# Design review: a minibinder against human Mucin-6

Target, human Mucin-6 (MUC6): GHCSLEGGSFVTTFDARPYRFHGTCTYILLQSPQLPEDGALMAVYDKSGVSHSETSLVAVVYLSRQDKIVISQDEVVTNNGEAKWLPYKTRNITVFRQTSTHLQMATSFGLELVVQLRPIFQAYVTVGPQFRGQTRGLCGNFNGDTTDDFTTSMGIAEGTASLFVDSWRAGNCPAALERETDPCS

Starting design, a 119-residue minibinder: SEEEKIKEIREEVKKLIYESIKLLEEAKSAGDLKAVRMLFNAIMLLVEALKTGDPEKISEALLKLSDALIEVAEKRGDPEAVELLLEAQELLRKALKTGDPELIKEAIKLIKEAAELLG

Co-folded model of the target and the binder:
Amino acid sequence: GHCSLEGGSFVTTFDARPYRFHGTCTYILLQSPQLPEDGALMAVYDKSGVSHSETSLVAVVYLSRQDKIVISQDEVVTNNGEAKWLPYKTRNITVFRQTSTHLQMATSFGLELVVQLRPIFQAYVTVGPQFRGQTRGLCGNFNGDTTDDFTTSMGIAEGTASLFVDSWRAGNCPAALERETDPCS
Amino acid sequence: SEEEKIKEIREEVKKLIYESIKLLEEAKSAGDLKAVRMLFNAIMLLVEALKTGDPEKISEALLKLSDALIEVAEKRGDPEAVELLLEAQELLRKALKTGDPELIKEAIKLIKEAAELLG
Repeated sequence: GHCSLEGGSFVTTFDARPYRFHGTCTYILLQSPQLPEDGALMAVYDKSGVSHSETSLVAVVYLSRQDKIVISQDEVVTNNGEAKWLPYKTRNITVFRQTSTHLQMATSFGLELVVQLRPIFQAYVTVGPQFRGQTRGLCGNFNGDTTDDFTTSMGIAEGTASLFVDSWRAGNCPAALERETDPCS
Repeated sequence: SEEEKIKEIREEVKKLIYESIKLLEEAKSAGDLKAVRMLFNAIMLLVEALKTGDPEKISEALLKLSDALIEVAEKRGDPEAVELLLEAQELLRKALKTGDPELIKEAIKLIKEAAELLG
């Protein structure tokens, strides 16, 4: 299964459903029983231009009981707040420079993350087949059906990306709809 | 009527998911990222368990919810809520060993009481 976070706040789910949102928050990208120690992959978005409606990915975070690995657009990798030289390895996770412009986080539990640092900060999430039907968050549920990929944190399938994305906010931040509803008034 | 007991448990779990979402929003407002991660995971497991109706999955998800609520209660310094949640966990572990759905119902009652103290 593949999920991508590309420029202009575009997301493509594990079931290949594309959508776009405008938000400045930390969001749950992926959670699953297949991630050890209650792990979660999170995406951080911030303003990217002069328009209040333009946002882009600025960091990806893997959080578990033991680790808080942050890969940010400034090319610094930290774990639990400590900067790490690459290659960097824990028991189950290795972070290394794949190319001059790409970093990779490889794991023993079937999660792979590739981060493009330049020219635009983007992320590509790959999960093994054991994750089928067992994922939640912005990357969708990986069940082969795009009609329910917008399932909220309450388990309700929504028709709009904005309501779905806002339900996966992991911080104290404005709702994306409020930032996108600046009409001509 | 074992089927009626499971139906009641499922209805109470639905209500508990609602309360858990409220506490999740409070954890976000408090900047408690650890609690947020734990609550998102617990809610995910509860939603999955409801789809199956499997009492064992329900009990396991409720244990995870109790862990998340203990994190919230400890951060607030609410030992009464902690005690309720620890008691609920004991009942849930016993329910997993015995298969007794009444123990699940009792645990849900204690978790709801703890959630009310925290909300």

The site on MUC6 was built mostly from loops, around strand residues I28, M42 and L63 and a helical stretch containing W168. Target Q31, D38, R65 and R136 offered polar or charged partners, while M154 and A170 offered nonpolar surface.

Helix 2 of the starting binder supplied most of the contacts, through L33, V36, R37, F40, N41 and M44. Binder helix 1 set Y18 and I21 against target M154, and K28 against the target loop from R169 to G171. From helix 3, binder K64 formed a salt bridge with target D38. All structures and changes in binding described here were computed, not measured.

## 1. K28->T + R37->Y + V47->M

The combination K28->T + R37->Y + V47->M was predicted to destabilize the complex, so the starting design remained the current lead. Binder K28 had hydrogen-bonded to the backbone of target R169, and binder R37 to the backbones of target E37 and D38. Binder V47 had only grazed target M154 and G155.

The variant could not be placed reliably, leaving its contacts unknown. Threonine probably lacked lysine's reach, and tyrosine could not supply arginine's several hydrogen-bond donors, but no edit was tested alone.

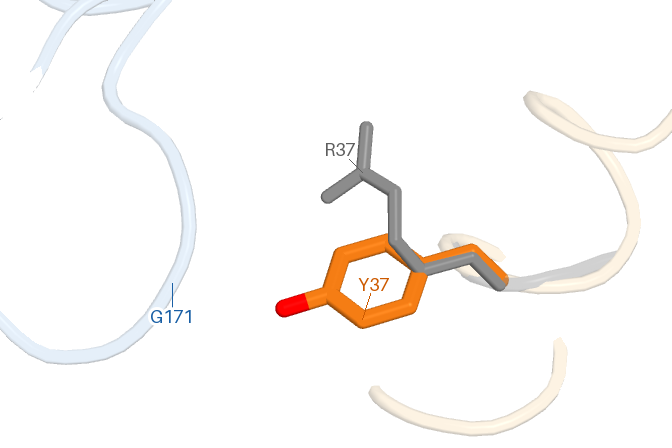
Binder R37->Y near target G171, with the old binder laid onto the new pose, the old side chain in gray, the new one in orange and the target residue in blue. Dashes in these pictures mark polar contacts in a single prediction; the description keeps to bonds found in a majority of the models.

## 2. V36->L + F40->E + K64->H

With V36->L + F40->E + K64->H, the modelled interaction got weaker, and the edits were dropped. Binder V36 had rested on target A170, and binder F40 had nestled among target I28, S153, W168, R169 and A170.

No dependable arrangement emerged for the variant. Burying a charged glutamate in place of the phenyl ring was a plausible cost, as was losing the salt bridge from binder K64 to target D38, since histidine is shorter and usually neutral.

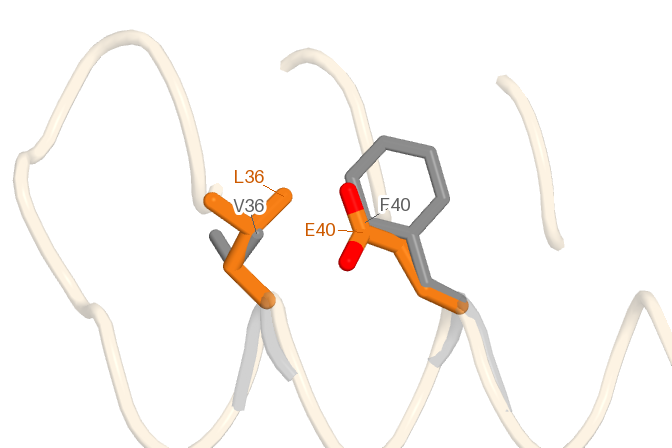
Binder F40->E and V36->L, with the old binder overlaid on the new pose and no target residue near enough to draw.

## 3. K34->Q + V47->L + D67->E

The edits K34->Q + V47->L + D67->E were expected to enhance affinity greatly, and all three entered the current lead. Binder K34 had lacked a steady partner, whereas Q34 lay against target L63 and hydrogen-bonded to the backbone of target S64. The longer leucine at binder position 47 packed against target M154, which valine had hardly reached. Binder N41 also gained packing against target D38.

Binder E67 came close to the like charge of target D38, where D67 had made no lasting contact. Positions 34 and 47 therefore seemed the likelier sources of the gain, though their contributions were not isolated.

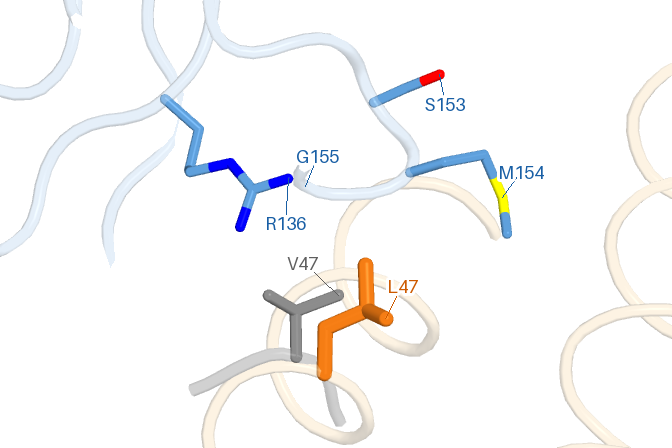
Binder V47->L with target R136, S153, M154 and G155.

## 4. Q34->K + L47->V + K64->M

The modelled interface deteriorated sharply under Q34->K + L47->V + K64->M, and the current lead stood. Two edits restored starting residues, removing the binder glutamine that met target L63 and S64 and the leucine that met target M154. The third took away the charge that binder K64 had paired with target D38. Any of these losses could have mattered, and the variant's position on the target was too uncertain to show new contacts.

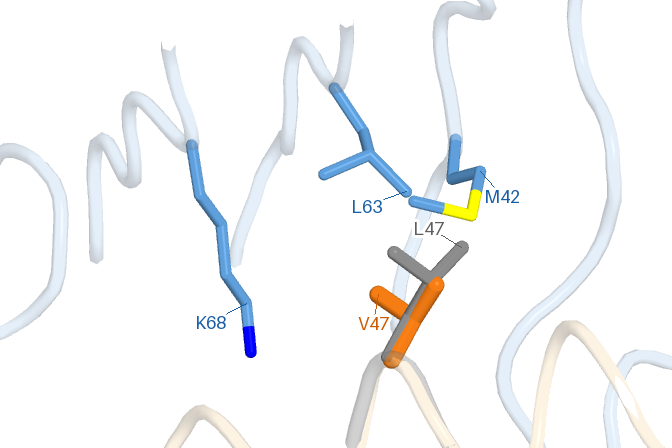
Binder L47->V with target M42, L63 and K68, the old binder superimposed on the new pose.

## 5. Q34->K + L47->V + K64->Q

A large reduction in affinity was expected from Q34->K + L47->V + K64->Q, which was not carried forward. Glutamine at binder position 64 could in principle hydrogen-bond to target D38, although it could not form lysine's salt bridge. No trustworthy pose showed whether it did. Because the same two reversions came along, the result said little about position 64 itself.

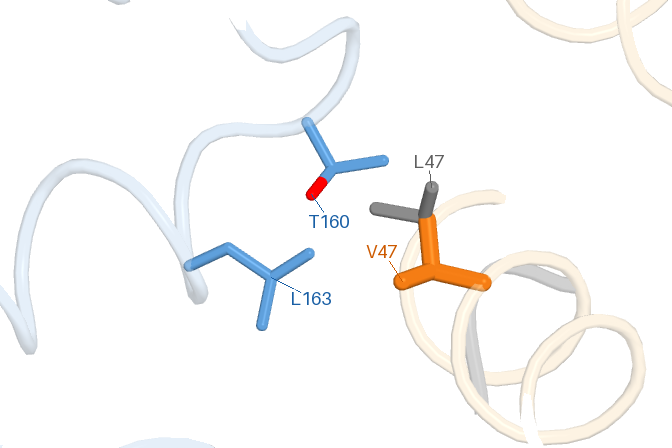
Binder L47->V with target T160 and L163, the old binder laid onto the new pose.

## 6. Q34->K + V36->A + L47->V

The set Q34->K + V36->A + L47->V was predicted to destabilize the complex severely and was set aside. Alanine shortened the binder side chain that had touched target A170, and again the docking was uncertain. Binder K64 was intact this time, so the shared reversions at 34 and 47 became the simplest explanation for trials 4 to 6. An added cost from alanine remained possible.

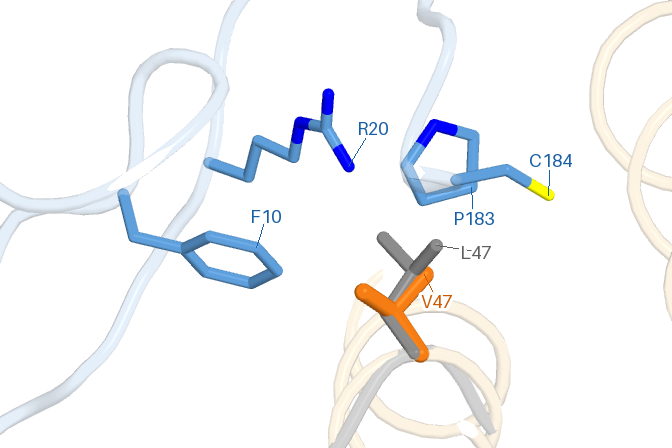
Binder L47->V with target F10, R20, P183 and C184, the old binder overlaid on the new pose.

## 7. M44->V

On its own, M44->V made the modelled interaction much weaker, so methionine stayed. In the current lead, binder M44 had stretched across to target S32, P33 and R136. The valine variant had no reliable binding geometry. Its short, beta-branched side chain probably could not span that distance, and may also have suited helix 2 less well.

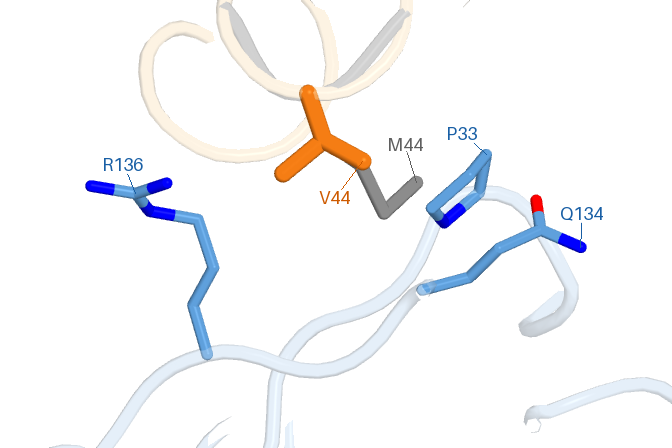
Binder M44->V with target P33, Q134 and R136, the old binder superimposed on the new pose.

## 8. Q34->K + F40->W + L47->V

After Q34->K + F40->W + L47->V, the modelled interface deteriorated greatly, and the current lead was kept. Binder F40 had fitted against target I28, S153, W168 and R169. Tryptophan might have crowded that pocket, but its placement was not dependable. The two reversions had already accompanied large losses without it, so the bigger ring could not be judged separately.

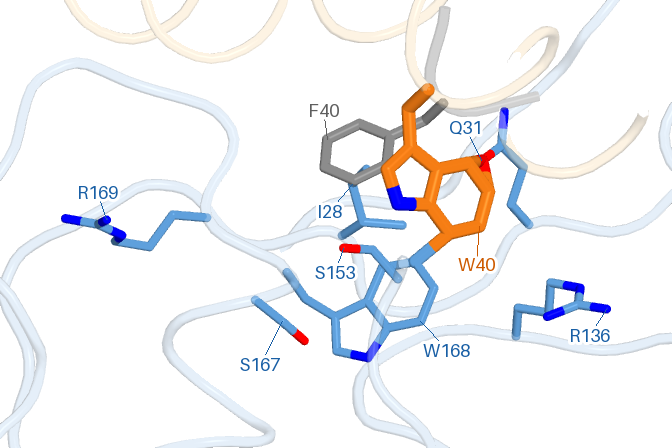
Binder F40->W among target I28, Q31, R136, S153, S167, W168 and R169.

## 9. M44->Y

The single edit M44->Y was predicted to stabilize the complex substantially, and it joined the current lead. Binder Y44 kept methionine's contact with target R136 but not those with target S32 and P33. Nearby, target R136 gained a hydrogen bond to binder N41 and lost a salt bridge to binder E48. Binder L33 also lost its contact with target L63.

A broad aromatic ring can pack well against arginine, and it may have held target R136 in a favorable position. Taken with the valine result, this suggested that position 44 needed both reach and surface area.

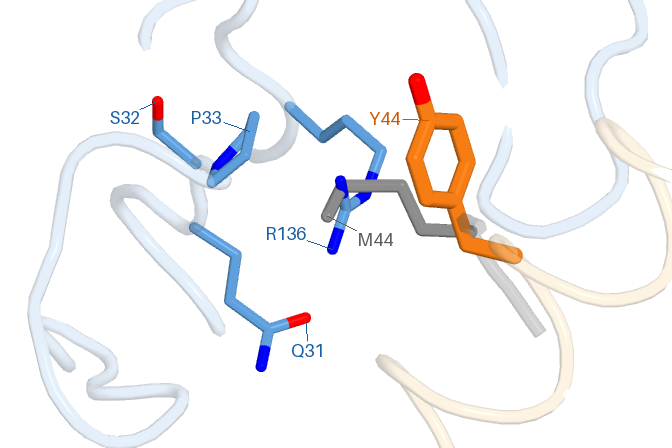
Binder M44->Y with target Q31, S32, P33 and R136.

## 10. E67->Q

Expected affinity was essentially unchanged by E67->Q, and glutamate was retained. Binder E67 had formed a salt bridge with target R65 while sitting near the negative charge of target D38. Neutral Q67 merely brushed that aspartate. Removing an attraction and a repulsion together may have left the balance about even.

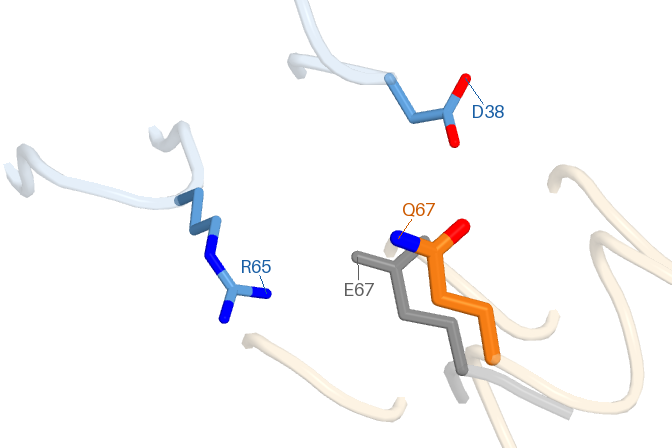
Binder E67->Q with target D38 and R65.

## 11. L47->Q

With L47->Q, the modelled interaction stayed about as strong, and the current lead kept leucine. Binder Q47 still lay against target M154 and added a hydrogen bond to its backbone, while binder I43 gained contact with the same methionine.

Elsewhere, binder L33 lost contact with target M42, and binder N41 lost its hydrogen bond to target D38. Binder K64 stopped packing against that aspartate and approached the like charge of target R65. These changes may have cancelled out. The similar showing of leucine and glutamine suggested that reaching target M154 mattered more than being strictly nonpolar.

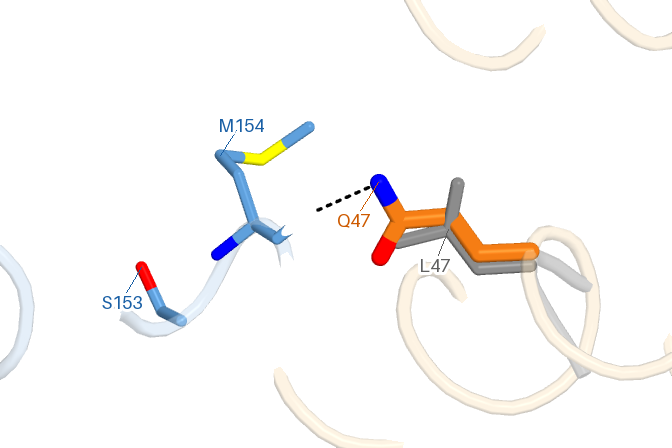
Binder L47->Q with target S153 and M154.

## 12. I21->V

The edit I21->V left the predicted stability of the complex about level and was not adopted. Binder V21 still touched target M154 despite being one carbon smaller. Contacts from binder L33 to target M42 and from binder F40 to target R169 disappeared without evident cost. Position 21 apparently did not need the full bulk of isoleucine.

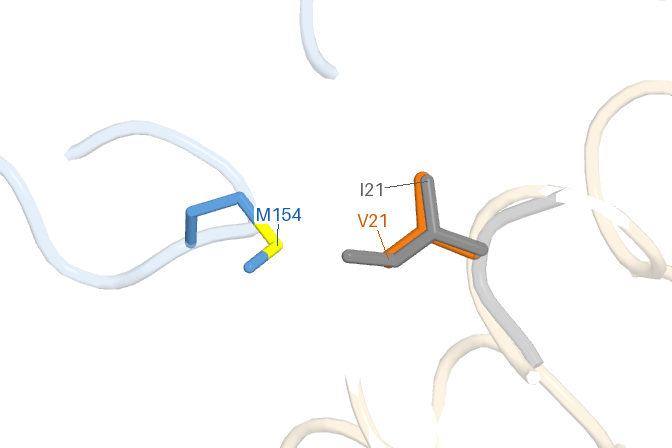
Binder I21->V beside target M154.

## 13. I21->T

The modelled interface improved slightly with I21->T, which became part of the current lead. Binder T21 rested against target M154 as isoleucine and valine had, so the contacts did not explain the difference. Threonine is about the size of valine, and its hydroxyl may have suited the local surroundings a little better.

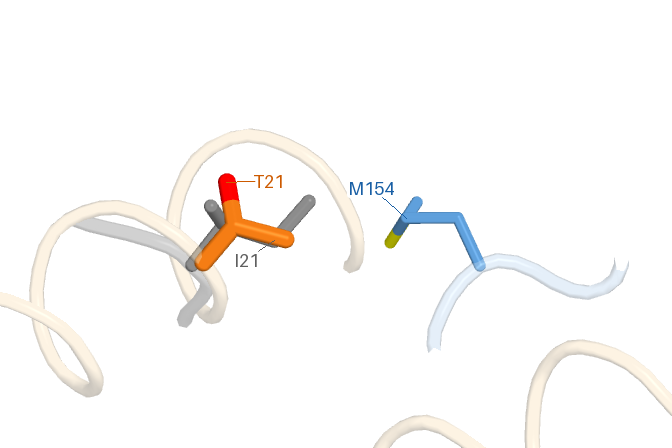
Binder I21->T beside target M154.

## 14. L33->W + V36->W

The pair L33->W + V36->W was expected to reduce affinity greatly and was discarded. Binder L33 had fitted against target M42 and L63, and binder V36 against target A170. The variant found no convincing position on the target. Two bulky rings on neighboring turns probably kept helix 2 from seating, although either one might have been responsible.

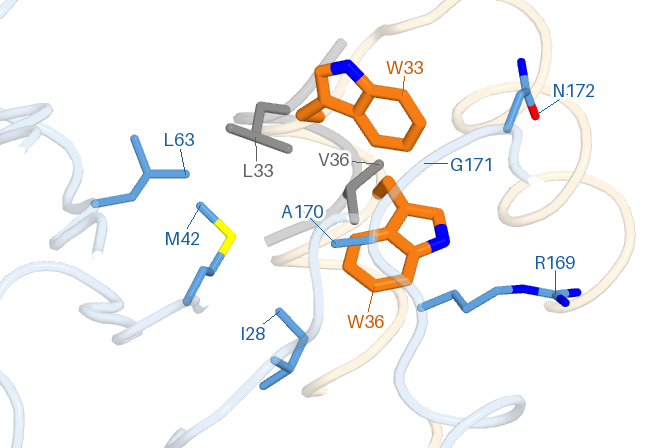
Binder L33->W and V36->W with target I28, M42, L63, R169, A170, G171 and N172.

## The best design and what the site favored

The best design was the variant from trial 13: SEEEKIKEIREEVKKLIYESTKLLEEAKSAGDLQAVRMLFNAIYLLLEALKTGDPEKISEALLKLSEALIEVAEKRGDPEAVELLLEAQELLRKALKTGDPELIKEAIKLIKEAAELLG

It differed from the start by I21->T + K34->Q + M44->Y + V47->L + D67->E. Its interface was modelled with confidence, and its complex was predicted to be far more stable than the starting one.

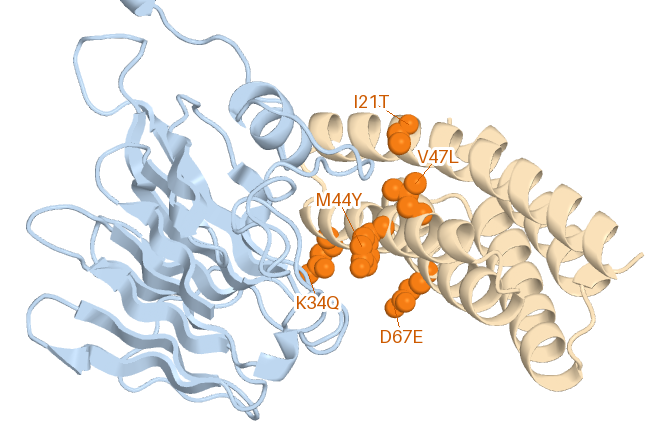
The whole final complex, with the target in pale blue, the binder in pale orange and the side chains that differ from the start as orange spheres.

The predictions favored an interface carried by binder helix 2. The clearest single preference was for tyrosine at position 44, against target R136. Glutamine at 34, reaching target L63 and the S64 backbone, was favored together with leucine or glutamine at 47, reaching target M154.

Several retained residues were supported by their contacts but never tested singly. Binder F40 filled the pocket by target I28 and W168, and the modest aliphatic side chains of binder L33 and V36 covered target M42, L63 and A170. Binder K28 and R37 supplied long hydrogen-bond donors to target loop backbones, binder N41 linked target D38 and R136, and binder K64 paired with target D38. Binder positions 21 and 67 were more forgiving, with a slight preference for threonine at 21 and either glutamate or glutamine accepted at 67.

The predictions argued most directly against valine at binder position 44, and repeatedly against combinations with lysine at 34 and valine at 47. They also disfavored paired tryptophans at 33 and 36. On weaker evidence from combined edits, they cautioned against placing a charge at 40 or giving up the long, basic side chains at 28, 37 and 64.